# Mutating a minibinder against 5-formyltetrahydrofolate cyclo-ligase

The target was 5-formyltetrahydrofolate cyclo-ligase from Alphaproteobacteria.

Target sequence: MKIDNLKSNQRKIFLKLRSKIKKKNLNAESKIVENLKNFNYLDKFEIVASFISINSEISMIKLNDFLLSNGKKLCLPVIKNDSLIFRQYEIGNDLKKGKFNIPEPHENKPELVPDLIFTPCLAFDEKGYRLGYGGGFYDKTFKKFNKENHNFNSIIVAFEDQKVDNVIIDANDMKVDYMLTEKKVYKSK

Starting binder: DDDRDDDLSPEELEEILRIILQQFETVYRRFKRYDGGDDDDDEDFEFAYKMFKALMKMLEKRMQ

Structure prediction before any mutation:
């Protein structure tokens, strides 16, 4: 049995659960901004890769506005081959439909190399592992950046109730440094 | 005699089973919390139970 088959079944379960969590947590987008203000290390980062929320993901609208008003450069992921590049984003920029209908910046926007990366998930654990959508794009990008000796930190942004005791992982899964939820910001173990 | 999946050792499979059982308990409690805790929400409970049974059946085939 392959671990990807187990992850596929788990994705269906956690996708349904996240939809229920979102409906009961309408204030979460404001709460993650308040919790990020308590993140003592935010001033160390200048170029932040964020994301545009899809489906039942926790809304990033207020967080992205806060990051821009706090002097950060924002960028958004663009799927290129099997990993991600990041292109500059400002609130109100037109976005195109990228691969899998994910909104992404147009090709004329500058590519940036982020020092802080926010990532969504379907589920996560205290060790900082995520259950994602199955493409492994963030994991492959983190490996690429490590091979290039590019220094960065990573933060899962999610609802707290997306946390599980353990995510099923394999050798390709990369952990993040921190978690940011509507309840708190905390370091992975 | 060589029909077993050689991607996973017996120890790895036991660990995956433990994780799946923990996840089932977590998912069940959360469906119940987010569906308002009503005794009549058989649909979400049956969904979680069916997913759990499917996962266990897949794992049982590997352990044979």
């Amino acid at each position: 049995m392959k671990i990807d088959n187990l992850k596929s079944n788990q994705r269906k379960i956690f996708l349904k659960l996240r939809s229920k969590i979102k409906k009961k947590n309408l204030n979460a987008e404001s709460k993650i901004v308040e919790n990020l203000k308590n993140f003592n290390y935010l001033d160390k980062f200048e170029i932040v890769a964020s994301f545009i929320s899809i489906n039942s993901e926790i809304s990033m609208i207020k967080l992205n506005d806060f990051l821009l008003s706090n002097g950060k450069k924002l960028c958004l992921p663009v799927i290129k081959n099997d990993s991600l590049i990041f292109r500059q984003y400002e609130i109100g920029n037109d976005l195109k439909k990228g691969k899998f209908n994910i909104p992404e910046p147009h090709e004329n926007k500058p590519e940036l190399v982020p020092d802080l990366i926010f990532t969504p998930c379907l589920a996560f654990d205290e060790k900082g592992y995520r259950l994602g959508y199955g493409g492994g794009f963030y994991d492959k990008t983190f490996k690429k950046f490590n091979k290039e000796n590019h220094n960065f930190n990573s933060i899962i942004v999610a609802f707290e109730d997306q946390k599980v005791d353990n995510v099923i992982i394999d050798a390709n899964d990369m952990k993040v440094d921190y978690m940011l939820t509507e309840k708190k910001v905390y370091k992975s173990k | 005699d060589d029909d077993r999946d050689d991607d996973l050792s017996p120890e790895e499979l036991e660990e995956i089973l433990r994780i799946i059982l923990q996840q089932f308990e977590t998912v069940y409690r959360r469906f119940k919390r987010y569906d308002g805790g009503d005794d009549d929400d058989d649909e979400d409970f049956e969904f979680a139970y069916k997913m759990f049974k499917a996962l266990m059946k897949m794992l049982e085939k590997r352990m044979q």

All structures and binding effects described here were predicted computationally rather than measured.

## 1. Q23N

Gln23, in the binder's first helix, lay against target Phe14 and hydrogen-bonded to the backbone of target Asn166. With Q23N, computed binding went up, making this the working design. Asn23 kept both interactions, touched target Val164 and hydrogen-bonded to target Gln10. The shorter amide apparently fitted this site better.

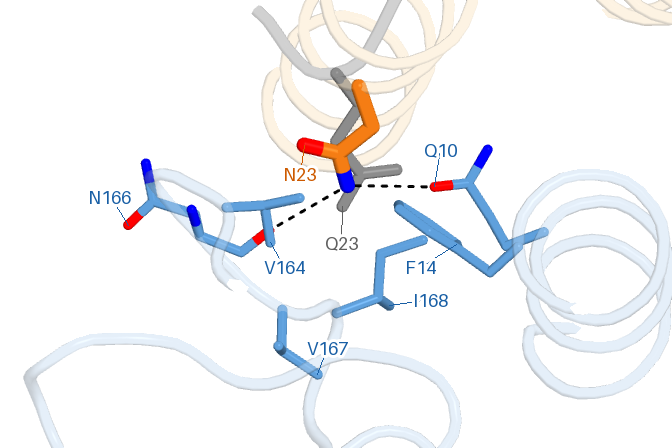
Q23N near target Gln10, Phe14, Val164 and Asn166, with the old side chain gray, the new one orange and target residues blue. These views use one predicted model apiece and draw its polar contacts as dashes; a bond that most other predictions lack is treated as absent in the text.

## 2. I19Y/R30Q/E43K

Binder Ile19 touched target Asn166, while Glu43 had no stable partner. Arg30 contacted target Leu17 and hydrogen-bonded to the backbone at Asp161 and Lys163. The design ranked far lower and gave no reliable complex. Losing arginine's long reach may have mattered, but the mutations were not separated.

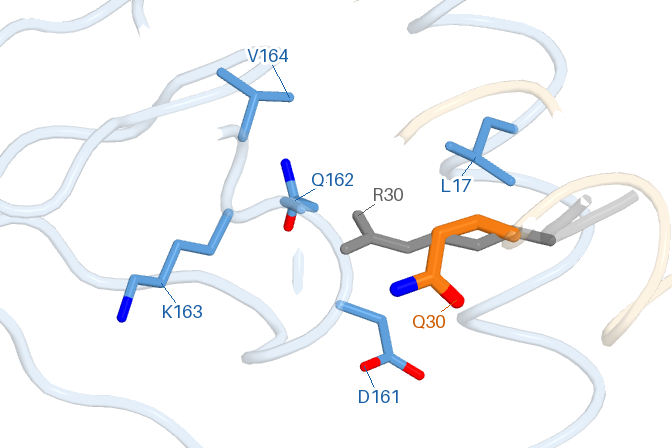
R30Q near target Leu17, Asp161 and Lys163.

## 3. I19L/V27E

Binder Ile19 met target Asn166, and Val27 sat against target Ile13, Phe14 and Leu17. Computed binding fell sharply, and the binder could not be placed with confidence. Burying a carboxylate in that hydrophobic patch was the likeliest cause, although I19L may have contributed.

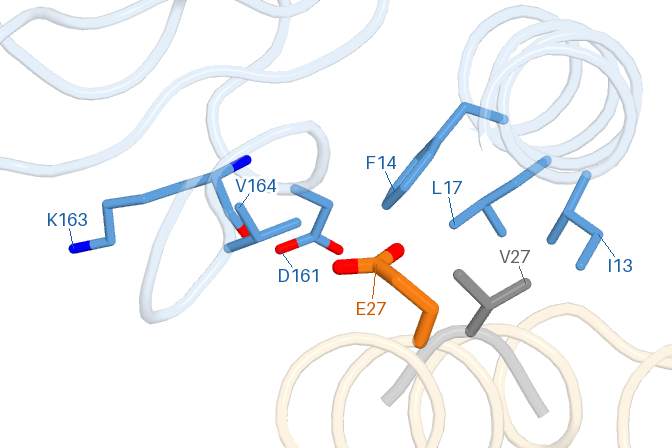
V27E near target Ile13, Phe14 and Leu17.

## 4. D5F/F24M

Binder Asp5, in the N-terminal loop, touched target Lys2 and Ile3 and made backbone hydrogen bonds, but lay near the like charge of target Asp4. Binder Phe24 grazed target Ile13. The pair outperformed in silico and was carried forward. Phe5 found no lasting partner, Met24 brushed target Gln10 and Ile13, and binder Phe52 reached target Asn9. Either reduced repulsion or methionine's flexibility could have helped.

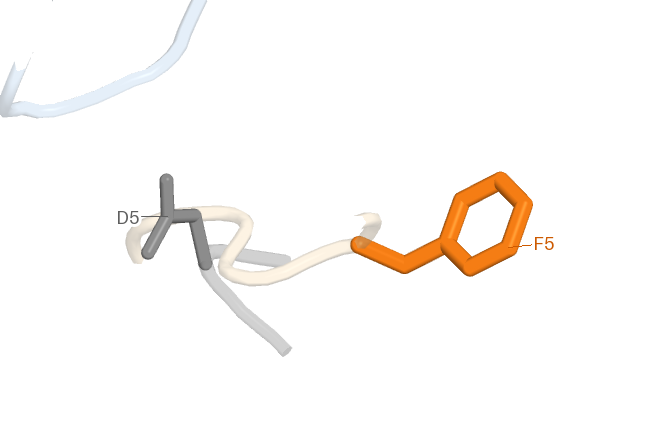
D5F, with the old binder overlaid on the new pose and no target residue close enough to draw.

## 5. D3E/I20V/D35N

Binder Asp3 had no regular contact, Ile20 touched target Leu6, Gln10 and Ile168, and Asp35 formed a salt bridge with target Lys20. This combination ranked lower. The binder shifted, Glu3 approached target Asp4, Val20 lost Gln10, and Asn35 held Lys20 by a hydrogen bond instead. Repulsion, reduced packing and the lost charge pair were all plausible costs.

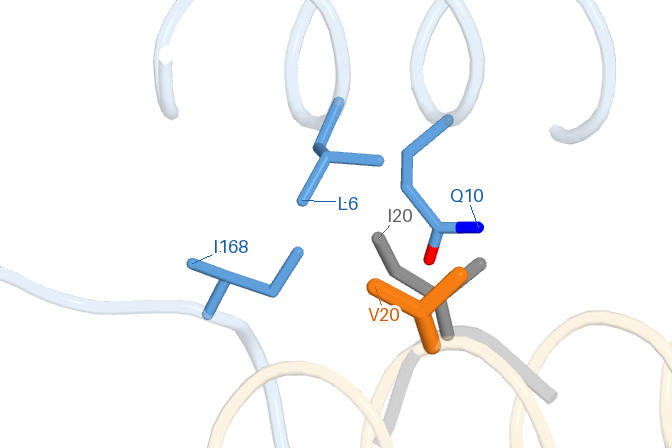
I20V near target Leu6, Gln10 and Ile168.

## 6. R4P/D6A

In the binder's loop, Arg4 made no persistent contact and Asp6 just reached target Ile3. The design was inferior by the score. Neither new residue engaged the target. Several contacts elsewhere disappeared, including binder Asp41's salt bridge with target Lys16, suggesting an indirect effect.

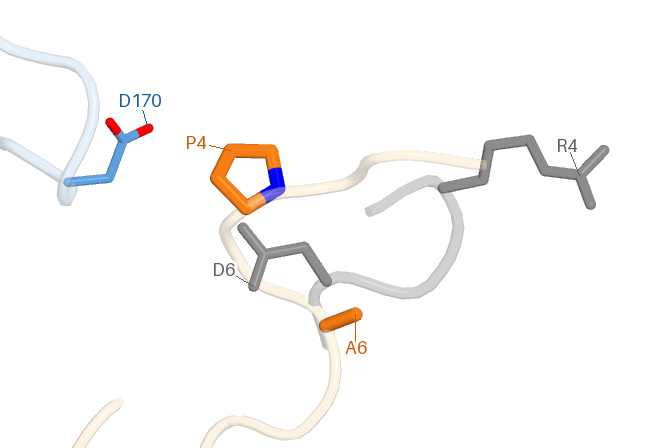
R4P/D6A near target Asp170, with the old binder overlaid on the new pose.

## 7. D2I

Binder Asp2 had no lasting hold on the target. Computed binding was essentially unchanged by D2I, which was not retained. Ile2 likewise found no partner, consistent with a position outside the interface.

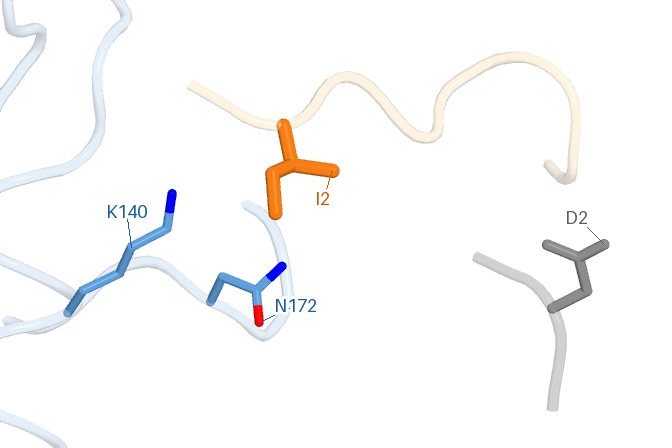
D2I with target Lys140 and Asn172, the old binder overlaid on the new pose.

## 8. R62V

Arg62, near the end of the binder's second helix, made no steady target contact. The mutation underperformed in silico. Val62 made none either, leaving no direct explanation, though valine's low helix propensity may have played a part.

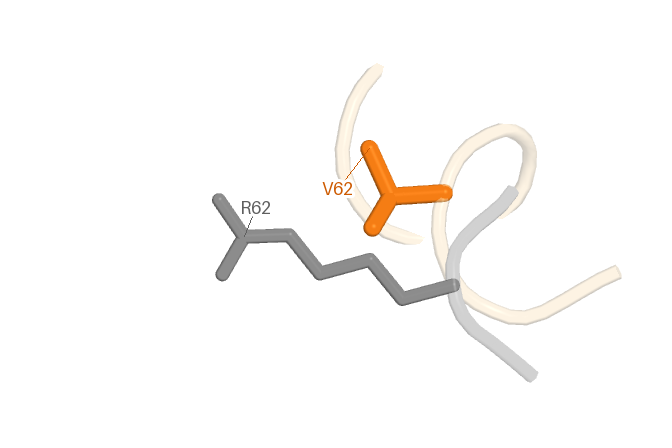
R62V, with the old binder overlaid on the new pose and no target residue within drawing range.

## 9. F45M

Binder Phe45, in the second helix, rested on target Ile13. With methionine there, computed binding went down. Met45 kept Ile13 and also reached target Lys16, so contacts alone did not explain the decline. A rigid ring may have supported the interface better.

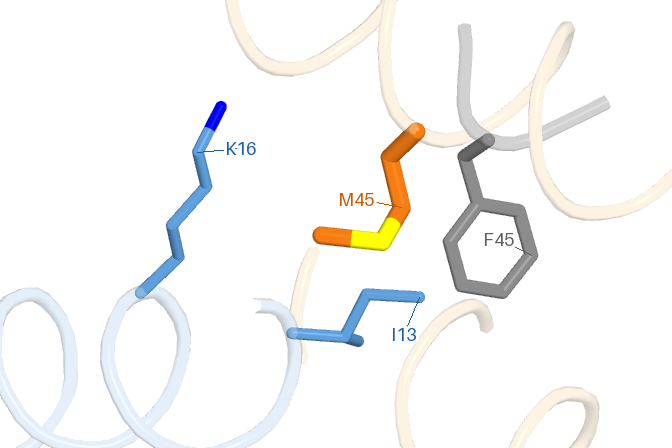
F45M near target Ile13 and Lys16.

## 10. I20N/R33N/Y34F

Binder Ile20 contacted target Leu6, Gln10 and Ile168, and Arg33 paired with target Asp161. Tyr34 hydrogen-bonded to that aspartate while lying against target Lys20, Ile21 and Lys24. The design ranked much lower, with no dependable binding arrangement. It had put a polar group in a hydrophobic site and removed two partners of Asp161, and either could have been costly.

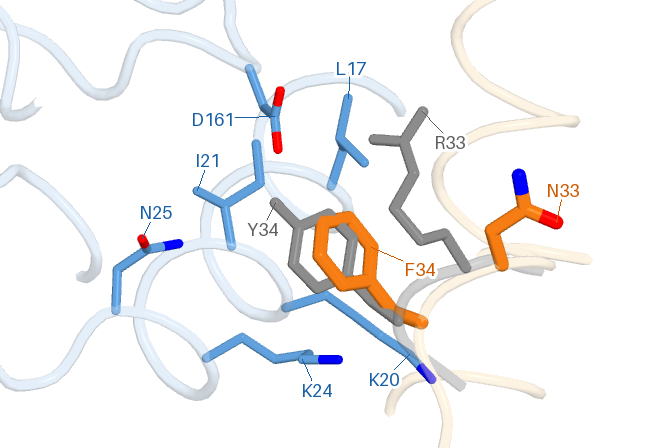
R33N/Y34F near target Lys20, Ile21, Lys24 and Asp161.

## 11. D2I/R4P

Neither Asp2 nor Arg4 of the binder consistently touched the target. The pair ranked about level with the working design and was set aside. Pro4 made a backbone hydrogen bond with target Met1, without evident benefit. This tolerance of proline pointed to D6A, or its combination with R4P, as the liability in design 6.

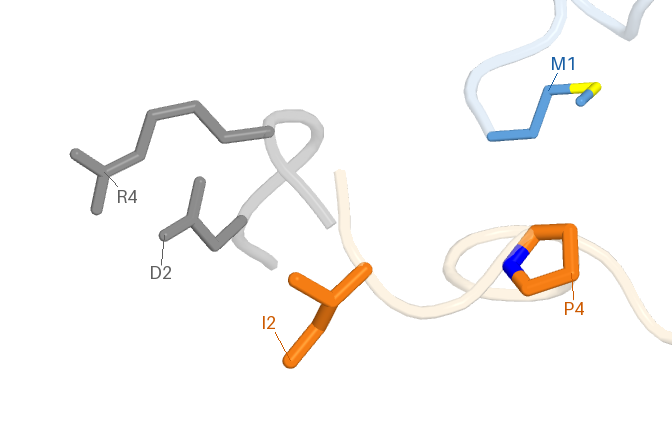
D2I/R4P near target Met1, with the old binder overlaid on the new pose.

## 12. R4K/L8D/I20V

Binder Arg4 lacked a stable partner, Leu8 skimmed target Met1 and Ile3, and Ile20 met target Leu6, Gln10 and Ile168. Computed binding dropped. Lys4 and Asp8 made no sustained contacts, and Val20 again lost Gln10. Valine may have been too small, although it was never tested alone.

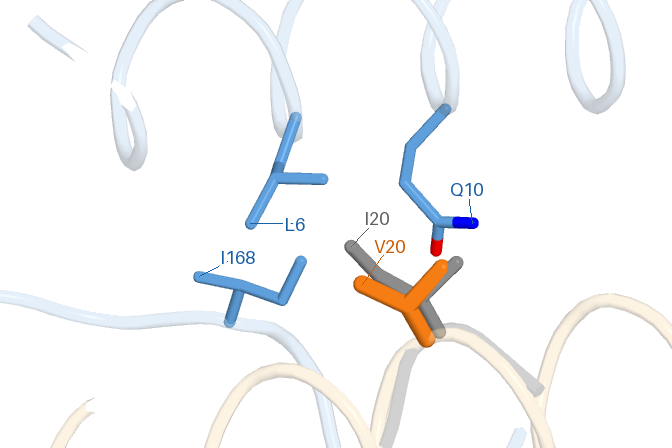
I20V beside target Leu6, Gln10 and Ile168.

## 13. D2I/F31E/F47E

Binder Phe31 lay against target Lys16, Leu17 and Lys20, whereas Asp2 and Phe47 had no steady contacts in the working design. The variant was superior by the score and became the new working design. Glu31 preserved the packing and added a salt bridge to Lys20, while binder Phe5 settled on target Leu6. Ile2 and Glu47 stayed unengaged. Charge complementarity at position 31 was the likeliest benefit, though F31E was not isolated.

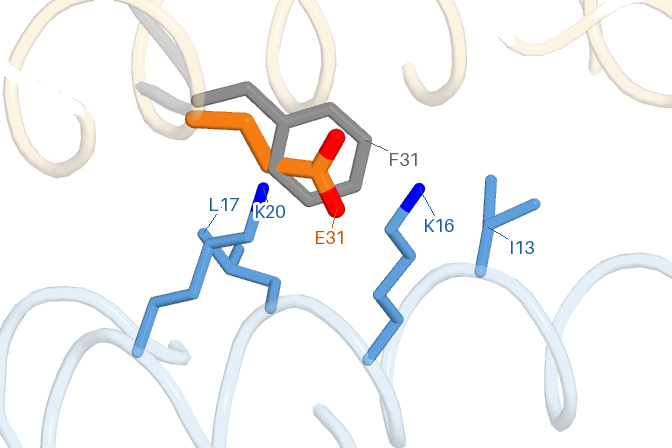
F31E near target Lys16, Leu17 and Lys20.

## 14. V27A

Binder Val27 covered target Ile13, Phe14 and Leu17. Alanine ranked lower. It reached only Phe14, suggesting that valine's two extra methyl groups were needed to fill the hydrophobic patch.

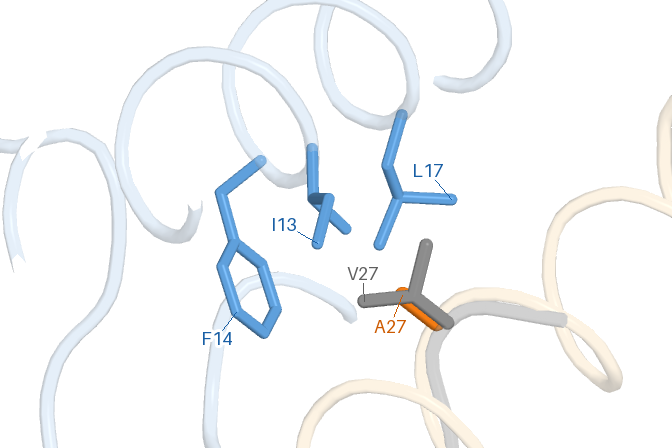
V27A near target Ile13, Phe14 and Leu17.

## 15. M24H

Binder Met24 leaned on target Ile13. Computed binding went down steeply with M24H, and no trustworthy complex emerged. Since both phenylalanine and methionine had been accommodated, histidine's polarity was a more likely problem than its ring.

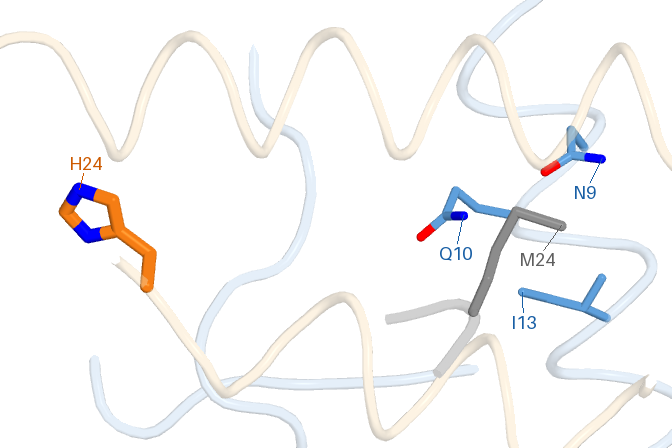
M24H near target Asn9, Gln10 and Ile13, with the variant overlaid on the earlier design's pose.

## 16. E31I/F45L

Binder Glu31 touched target Lys16 and Leu17 and formed a salt bridge with Lys20, while Phe45 contacted target Ile13. The pair underperformed in silico. Ile31 retained the packing without the salt bridge, and Leu45 scarcely reached Ile13. Both losses fitted earlier trends, but their shares were unknown.

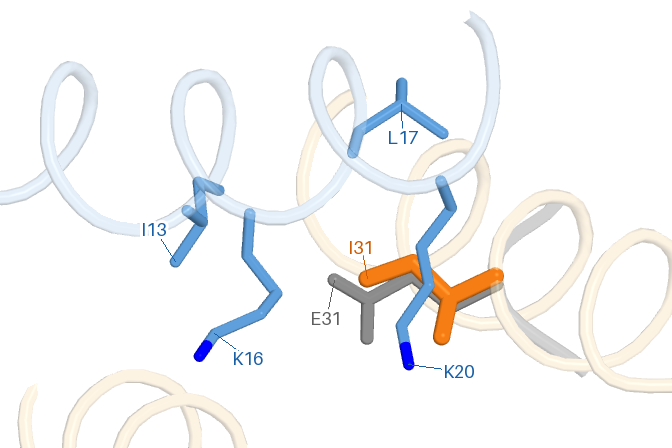
E31I near target Lys16, Leu17 and Lys20.

## 17. I20H/V27A/Y34L

Binder Ile20 contacted target Leu6 and Ile168, and Val27 covered target Ile13, Phe14 and Leu17. Tyr34 lay along target Lys20, Ile21 and Lys24 and hydrogen-bonded to Asp161. The design was far inferior by the score. His20 gained a hydrogen bond to target Gln10 but lost Ile168, Ala27 kept only Phe14, and Leu34 lost Asp161. The other two mutations probably compounded the cost already seen for V27A.

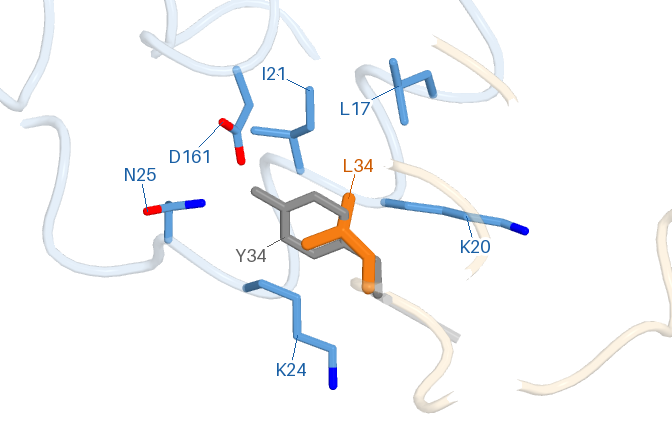
Y34L near target Lys20, Ile21, Lys24 and Asp161.

## 18. F5T/V27A/R30V

Binder Phe5 touched target Met1 and Leu6, and Val27 occupied the patch around target Phe14. Arg30 contacted target Leu17 and hydrogen-bonded to the backbone at Asp161 and Lys163. Computed binding went down. The binder shifted, Thr5 met target Ile3 instead, and Ala27 again reached only Phe14. Val30 gained target Ile21 but lost the hydrogen bonds. V27A alone might have accounted for the decline.

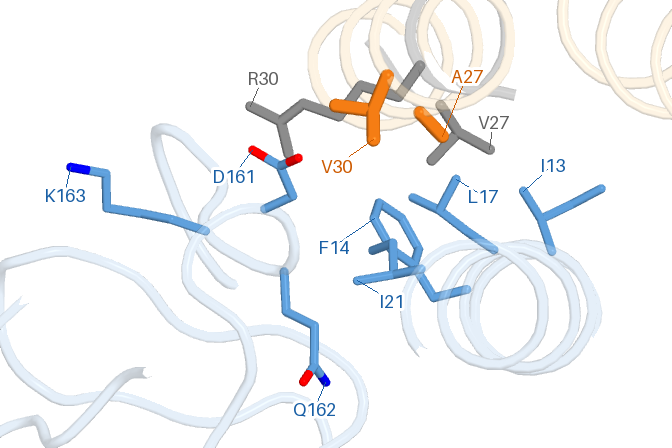
V27A/R30V near target Ile13, Phe14, Leu17, Ile21 and Asp161.

## What the predictions favored

Design 13 was the best overall. It carried D2I/D5F/Q23N/F24M/F31E/F47E, ranked far above the start and had a confidently predicted interface.

Final binder: DIDRFDDLSPEELEEILRIILQNMETVYRREKRYDGGDDDDDEDFEEAYKMFKALMKMLEKRMQ

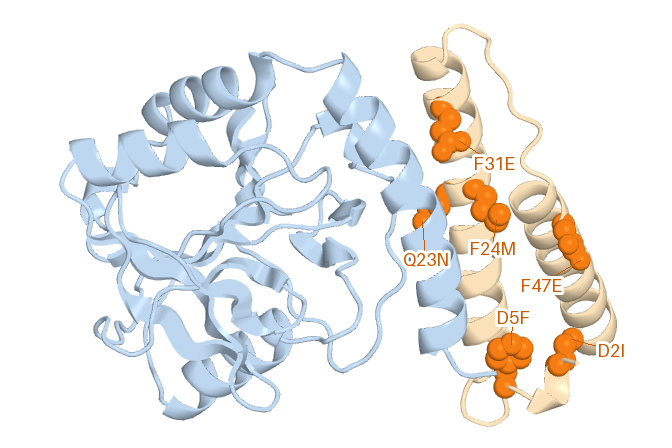
The final complex, with the target pale blue, the binder pale orange and side chains that differ from the start as orange spheres.

The binder's first helix carried most of the interface. The predictions favored hydrophobic side chains along the target's N-terminal helix: Ile20 against target Leu6 and Ile168, Met24 and the second helix's Phe45 against target Ile13, and Val27 against target Ile13, Phe14 and Leu17.

Around this core, they favored a short amide at binder position 23, bridging target Gln10 and the Asn166 backbone. On less direct evidence, they also favored acidic residues at binder positions 31 and 35 for target Lys20, with binder Arg30 and Tyr34 donating hydrogen bonds around target Asp161.

The predictions argued against polar or charged groups at binder positions 20, 24 and 27, shrinking Val27, replacing the ring of Phe45, and placing acids near target Asp4. Of these, V27A, M24H and F45M were tested singly, while the rest were inferred from combined mutations.